Student: How can a helical minibinder grip a site made of loops, where exposed backbone groups and aspartates sit among hydrophobic side chains? The target is a bacterial pentapeptide repeat-containing protein.

Target sequence: MRNDLAIKDLSCTDLHKAYLPGVDMSGADLSHSCLCYSDLAGARLAGADLSNAKMFHADLHDANLSGANLSNADFGEAHLRNADLKGANIDGANFYNADLDGVK

Starting binder: QSLEEIMLEKKKKYKKILVSLIQEDSEFYGKTKNKKEKEILKKFIQESVKLIRILAKVKDKKLLEELIELVEIFYELVESFIKEVEKNQ

In silico complex, binder last:
């Protein structure tokens, strides 16, 4: 386990309803954050840590989540149309009523 | 209080400021119908995310102090712009 005194960039952060389309958060630490109802369309999240994040009703259409850690995240009712999930860790993630049409 | 602890406290303070700007800019993005205002708010949000990520990585005290000064200038610019958006509602 890493013992790190530096801040983790976006972990435990309240970004609900934030407008973040196309934003580059590749490799970012978003663990335990709230992105519920946020606009993340086309966001670059490759390799990001979204473990335990609340993503309820987030709009992630066309987002790049390749290689992301989505473990135990809540994607309930999220819009993931055409999102790239290749190599993502989805262990324990909730996708109830999510739109997964075209997910890669 | 050690130097590292003081720097960490400053990083946390200015991260909170930048997160609040993201929230405020997003709110006004939803309110305005003006395409130019939307474009500027989107840019402010993108820059806030970049600043948070740079802030997390800075190890040098002098660089942190310069970055904080930049964040304070950016904050004043964003707040001034939001004030103008509010007047035009």
């Amino acid at each position: 386990m890493r013992n790190d005194l530096a801040i983790k960039d976006l972990s435990c952060t309240d970004l609900h309803k934030a407008y973040l389309p196309g934003v580059d958060m590749s490799g970012a630490d978003l663990s335990h954050s709230c992105l519920c109802y946020s606009d993340l369309a086309g966001a670059r999240l490759a390799g990001a840590d979204l473990s335990n994040a609340k993503m309820f009703h987030a709009d992630l259409h066309d987002a790049n989540l390749s290689g992301a850690n989505l473990s135990n995240a809540d994607f309930g009712e999220a819009h993931l149309r055409n999102a790239d999930l290749k190599g993502a860790n989805i262990d324990g993630a909730n996708f109830y009523n999510a739109d997964l049409d075209g997910v890669k | 209080q050690s130097l590292e602890e003081i720097m960490l406290e400053k990083k946390k303070k200015y991260k909170k400021i930048l997160v609040s700007l993201i929230q405020e800019d997003s709110e006004f993005y939803g309110k305005t119908k003006n395409k130019k205002e939307k474009e500027i708010l989107k840019k402010f949000i993108q820059e806030s995310v970049k600043l948070i990520r740079i802030l997390a990585k800075v190890k040098d005290k002098k660089l942190l102090e310069e970055l904080i000064e930049l964040v304070e200038i950016f904050y004043e610019l964003v707040e001034s712009f939001i004030k103008e958006v509010e007047k035009n509602q």

Tutor: It has to cover the hydrophobic patches while offering hydrogen bonds to the polar groups it takes away from water. All structures and binding effects here are computed predictions, not measurements.

Student: The first trial pairs the binder mutations L8E and R53L. In helix 1, L8 rests on target L5, A6 and I7. In helix 2, R53 forms a salt bridge with target D9, hydrogen-bonds to the backbone of D24 and S26, and touches M25 and A28. What happens?

Tutor: The pair is predicted to be deleterious, and no reliable binding pose emerges. Glutamate brings charge to a hydrophobic patch, and leucine lacks arginine's polar groups. Either could be responsible.

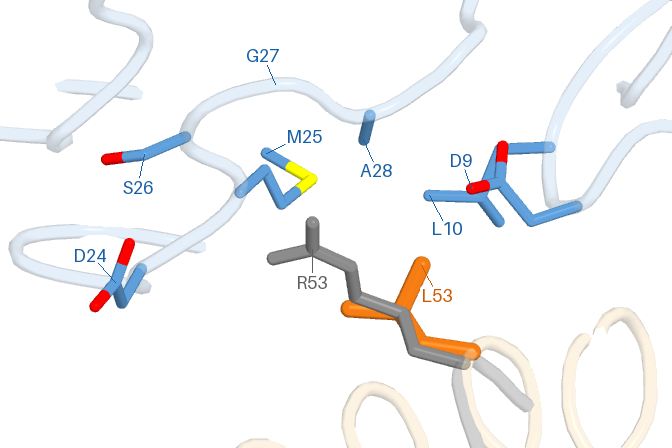
Binder R53L near target D9, D24 and S26, with the old side chain gray, the new one orange and target residues blue. Dashes in these pictures mark polar contacts in a single prediction; some don't hold up in repeat predictions, and the text doesn't count them.

Student: What about I52M with R53E, again from the start? Binder I52 lies against target D9 and L10, beside the arginine's salt bridge.

Tutor: This is predicted to be strongly deleterious, leaving the binder's placement uncertain. Glutamate may be repelled by target D9, though its effect cannot be separated from methionine's.

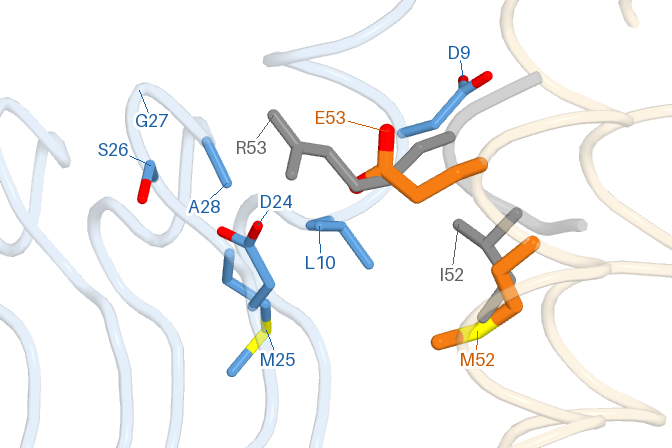
Binder R53E and I52M near target D9, L10 and D24.

Student: Next come Y29V and Q46H. Binder Y29 packs against target Y19 and hydrogen-bonds to it, while Q46 only grazes target P21 and V23.

Tutor: Together they are predicted to be strongly beneficial, and this design becomes the current lead. V29 still touches target Y19. H46 hydrogen-bonds to the backbone of target P21 and rests on V23, and binder K42 gains contact with P21. Histidine may anchor a loosely held loop, but both mutations could contribute.

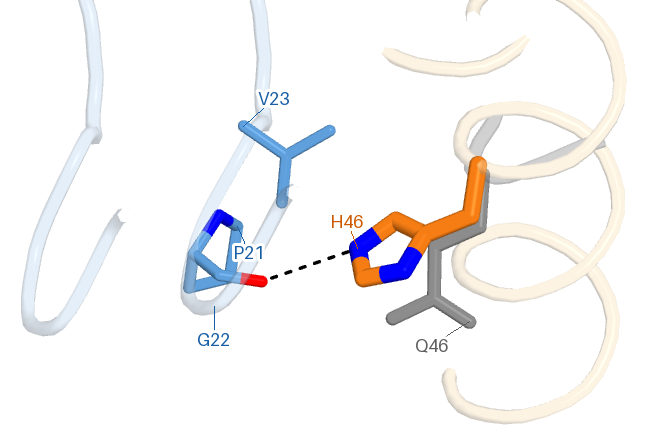
Binder Q46H beside target P21, G22 and V23.

Student: And R53I alone, replacing the arginine that links target D9 to the loop from D24 to A28?

Tutor: That is predicted to be strongly deleterious. Isoleucine still touches D9 but loses the salt bridge, the backbone hydrogen bonds and the contacts with M25 and A28. A short, branched side chain probably cannot span this part of the site.

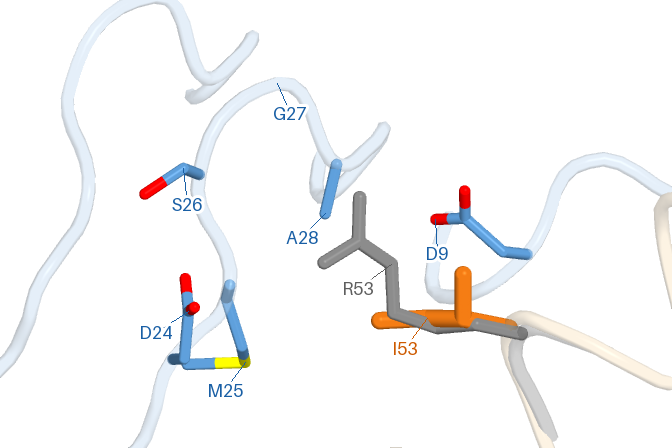
Binder R53I near target D9, M25 and A28.

Student: Suppose V29Y restores the tyrosine, alongside K42H. Binder V29 touches target Y19, and K42 touches both Y19 and P21.

Tutor: The combination is predicted to be deleterious. Y29 regains its hydrogen bond, and H42 bonds to the backbone of target P21 but leaves Y19. Helix 1 gains contacts with target L5, while binder L8 loses target A6 and binder V49 loses target M25. The added bonds may not repay the disturbed packing.

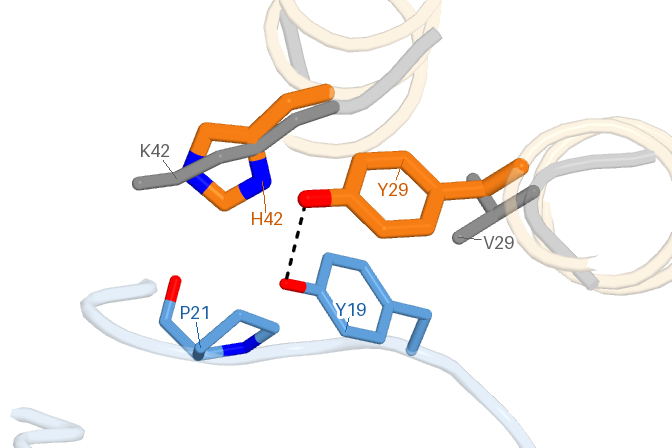
Binder K42H and V29Y beside target Y19 and P21.

Student: What does V19Y do? Binder V19 sits against target T13.

Tutor: It is predicted to be strongly deleterious, with no dependable pose. A tyrosine ring is probably too large for the space valine fills.

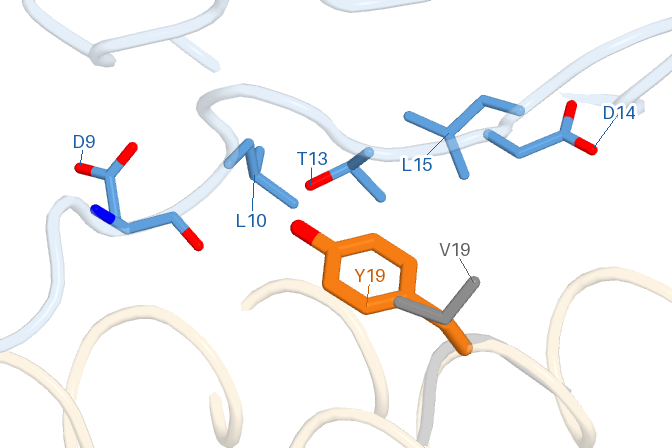
Binder V19Y laid onto the earlier design's pose, near target T13, D14 and L15.

Student: How do V49I and R53K fare? Binder V49 contacts target V23 and M25, and R53 still holds target D9 and the loop around M25.

Tutor: They are predicted to be strongly deleterious, and the complex cannot be modelled with confidence. Keeping the positive charge is not enough in this pair. Isoleucine might crowd the loop, or lysine might fit it poorly.

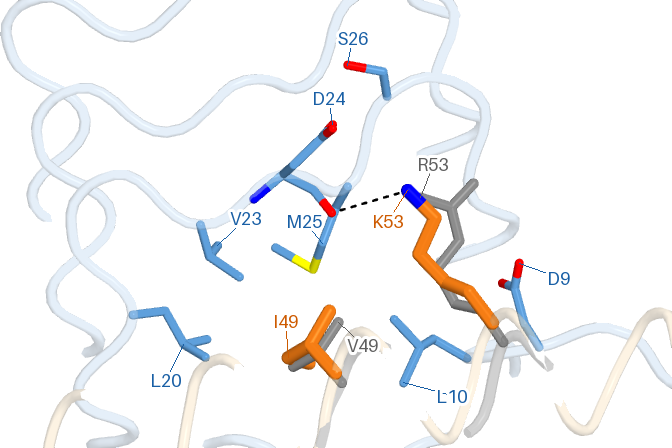
Binder R53K and V49I near target D9, V23 and M25.

Student: Now V29Y comes with L63I. Binder V29 rests on target Y19, while L63, in helix 3, has no lasting contact with the target.

Tutor: This trial is predicted to be deleterious. Y29 hydrogen-bonds to target Y19 and I63 stays off the interface, but binder K42 loses target P21 and binder V49 loses target M25. Both trials restoring tyrosine lose that M25 contact, suggesting that valine lets helix 2 settle better, although neither isolates the mutation.

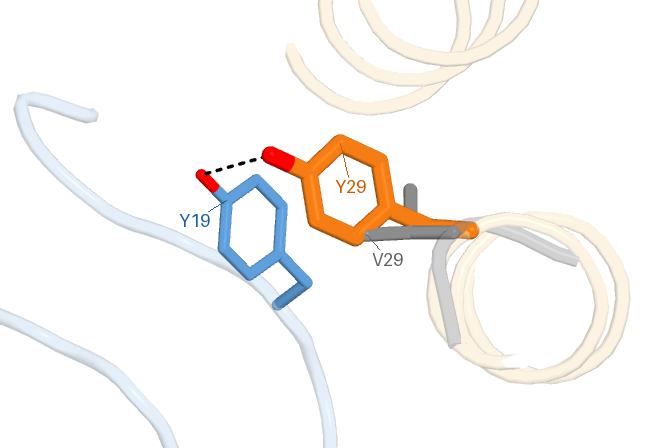
Binder V29Y beside target Y19.

Student: What about Q23L with R53M? Binder Q23 hydrogen-bonds to the backbone of target D14, and R53 has its salt bridge to target D9 and its loop contacts.

Tutor: The pair is predicted to be beneficial, and both mutations enter the current lead. L23 packs against target L15, while M53 touches target D9 and A28. Flexible, unbranched methionine keeps a reach that isoleucine lacks, so arginine's polar bonds appear dispensable here. Still, leucine's new packing could be offsetting a cost at 53.

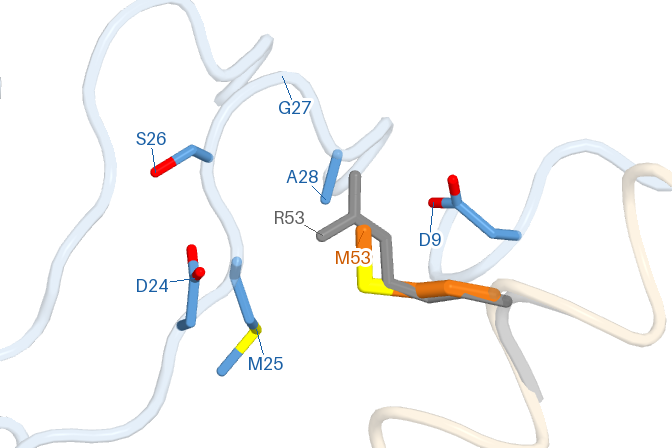
Binder R53M near target D9, M25 and A28.

Student: How about two tyrosines, S26Y and K42Y? Binder S26 nestles against target A18 and Y19 and hydrogen-bonds to the Y19 backbone. Binder K42 lies across target Y19 and P21.

Tutor: The effect is predicted to be strongly deleterious, and the binder has no trustworthy placement. Serine sits close to the target backbone, where a large ring might force the partners apart. The ring at 42 could also interfere.

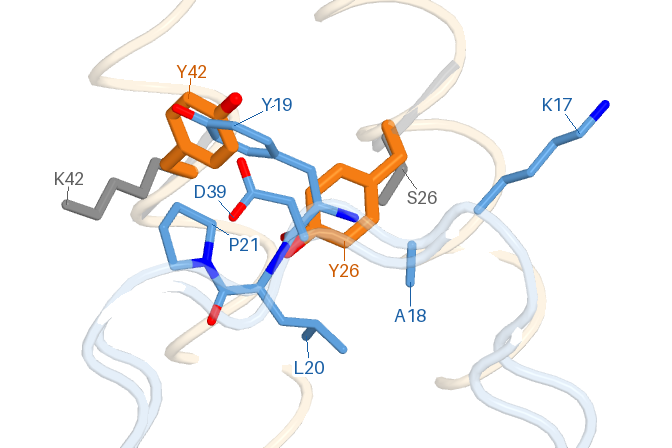
Binder S26Y and K42Y laid onto the earlier design's pose, near target A18, Y19 and P21.

Student: Then E4L and K12M, early in helix 1? Binder E4 lies on target L5, and K12 just brushes target I7.

Tutor: These are predicted to be strongly deleterious. L4 keeps the contact with target L5, M12 packs against target I7, and binder A56 gains a backbone-to-backbone hydrogen bond with I7. The contacts do not explain the result.

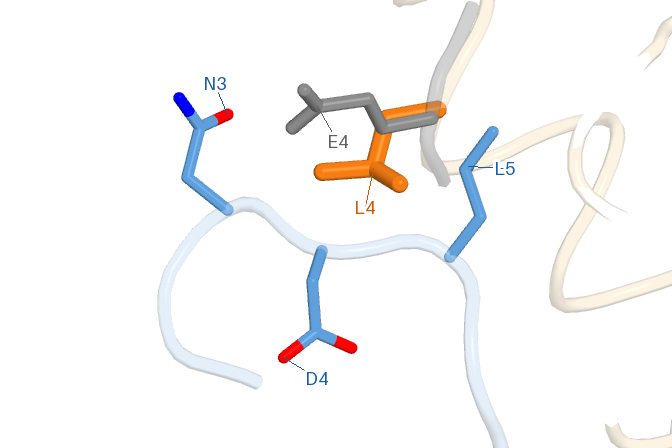
Binder E4L beside target N3, D4 and L5.

Student: What follows from E5D and S26N? Binder E5 makes no persistent target contact, while binder S26 fits against target A18 and Y19 with its hydrogen bond to the backbone.

Tutor: Together they are predicted to be strongly deleterious, with no clear binding arrangement. Asparagine can form hydrogen bonds, but it is bulkier than serine and places its polar groups differently. That makes position 26 the likelier cause, although aspartate at 5 could also weaken the helix.

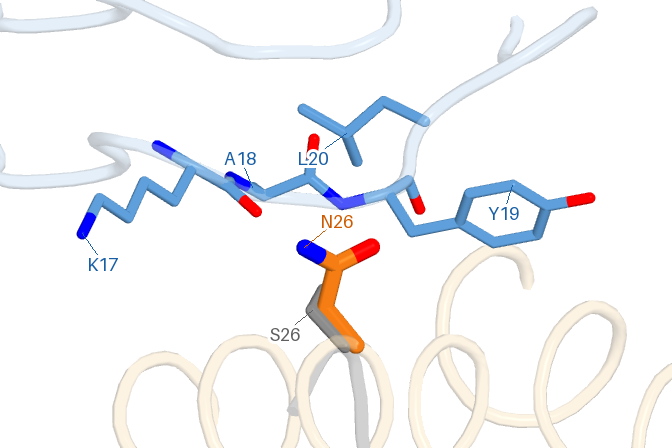
Binder S26N laid onto the earlier design's pose, near target A18, Y19 and L20.

Student: And G30Y on its own? Binder G30, in helix 1, has no side chain and no regular contact with the target.

Tutor: This mutation is predicted to be beneficial and joins the current lead. Y30 hydrogen-bonds to the backbone of target K17 and A18 and leans on Y19. There seems to be room here for a ring that covers more of the target while its hydroxyl reaches exposed backbone. Replacing glycine may also steady the helix.

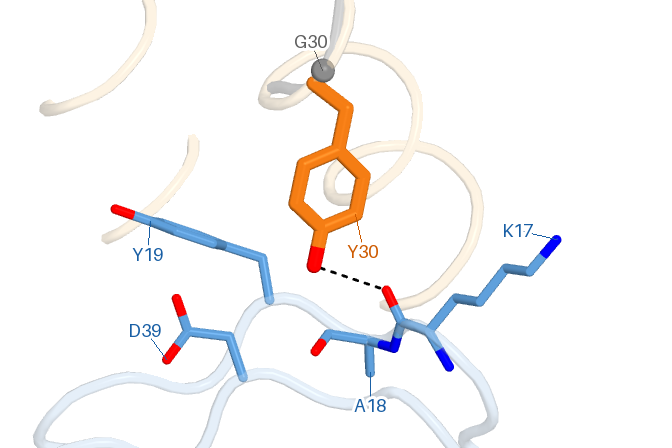
Binder G30Y beside target K17, A18 and Y19.

Student: Next is K15E with S26N. Binder K15 touches target I7 and hydrogen-bonds to T13 and to the backbone of K8, D9 and S11. Binder S26 still holds the backbone of target Y19.

Tutor: The outcome is predicted to be strongly deleterious, and the pose is unresolved. Lysine's ammonium group can donate hydrogen bonds to several oxygens at once, which glutamate cannot do. But S26N also appears in an earlier unfavorable pair, so K15E cannot take all the blame.

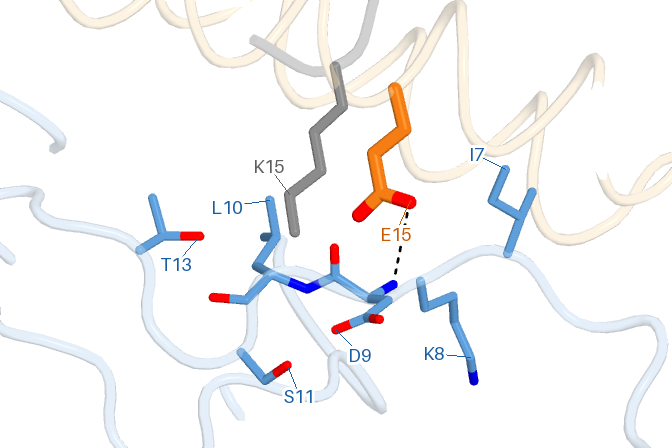
Binder K15E near target K8, D9, S11 and T13.

Student: What about K42T and F44A in helix 2? Binder K42 contacts target Y19 and P21, whereas F44 has no stable contact with the target.

Tutor: They are predicted to be neutral, so the current lead stays as it is. T42 keeps target Y19 but gives up P21, and A44 remains off the interface. Lysine's charge and length seem unnecessary at 42 in this setting.

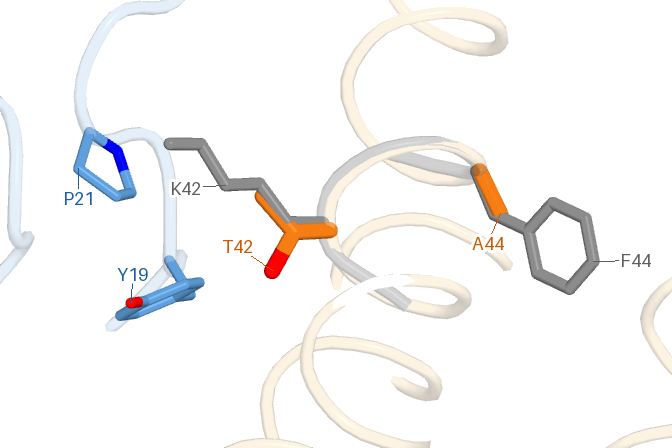
Binder K42T and F44A, shown with target Y19 and P21.

Student: Suppose E4M comes with K15D. Binder E4 touches target L5, and K15 has its hydrogen bonds to the target loop from K8 to T13.

Tutor: That combination is predicted to be strongly deleterious, with no convincing model of the complex. Aspartate is short and negative, an unlikely substitute among backbone oxygens. Methionine may matter too, since the other trial with a hydrophobic residue at 4 also fares badly.

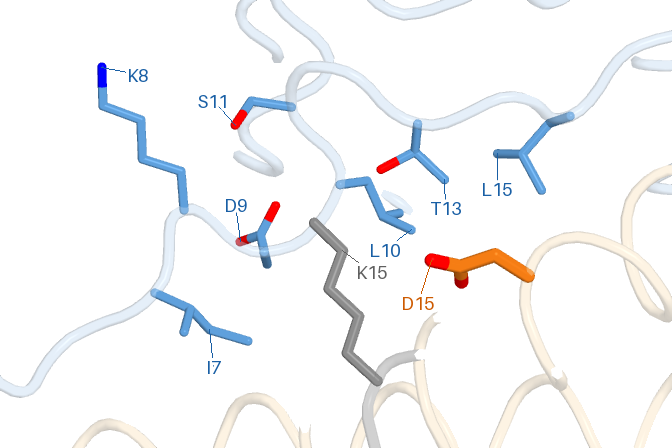
Binder K15D laid onto the earlier design's pose, near target K8, D9, S11 and T13.

Student: And F44A with E76K? Neither binder F44 nor binder E76, in helix 3, consistently touches the target.

Tutor: This pair is predicted to be neutral and is not carried forward. Neither new side chain engages the target, which probably explains why so little changes.

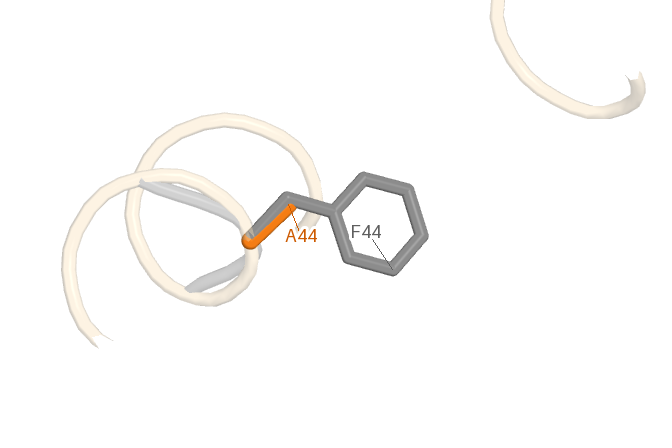
Binder F44A, with no target residue close enough to be drawn.

Student: Which design comes out best overall?

Tutor: The one carrying Q23L, Y29V, G30Y, Q46H and R53M. Relative to the start, these mutations together are predicted to be strongly beneficial, and the interface is modelled with confidence.

Final binder: QSLEEIMLEKKKKYKKILVSLILEDSEFVYKTKNKKEKEILKKFIHESVKLIMILAKVKDKKLLEELIELVEIFYELVESFIKEVEKNQ

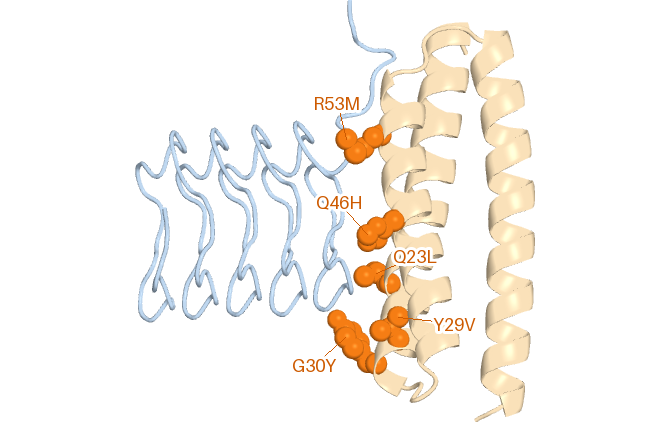
The whole final complex, with the target pale blue, the binder pale orange and the side chains that differ from the start as orange spheres.

Student: So what does this target want from a binder?

Tutor: The predictions favor two helices that pair hydrogen bonds to the target's loop backbone with closely fitted hydrophobic packing. On the binder, those bonds come from a lysine donor at 15, a small serine at 26, tyrosine at 30 and histidine at 46. Around them, binder V19 covers target T13, binder I22 and L23 cover target L15, and binder V29, Y30 and I45 surround target Y19. Binder V49 meets target V23 and M25, while binder I52 and A56 lie along the target stretch from I7 to L10. Position 53 seems to need a side chain that reaches both target D9 and A28, as arginine does and as methionine does alongside L23.

Binder positions 44 and 76 look tolerant, and 42 accepts threonine. The predictions argue against tyrosine at 19 and isoleucine at 53. With less certainty, because the mutations come in pairs, they also disfavor acidic residues at 15 or 53, larger side chains at 26, tyrosine at 29 and hydrophobic replacements at 4.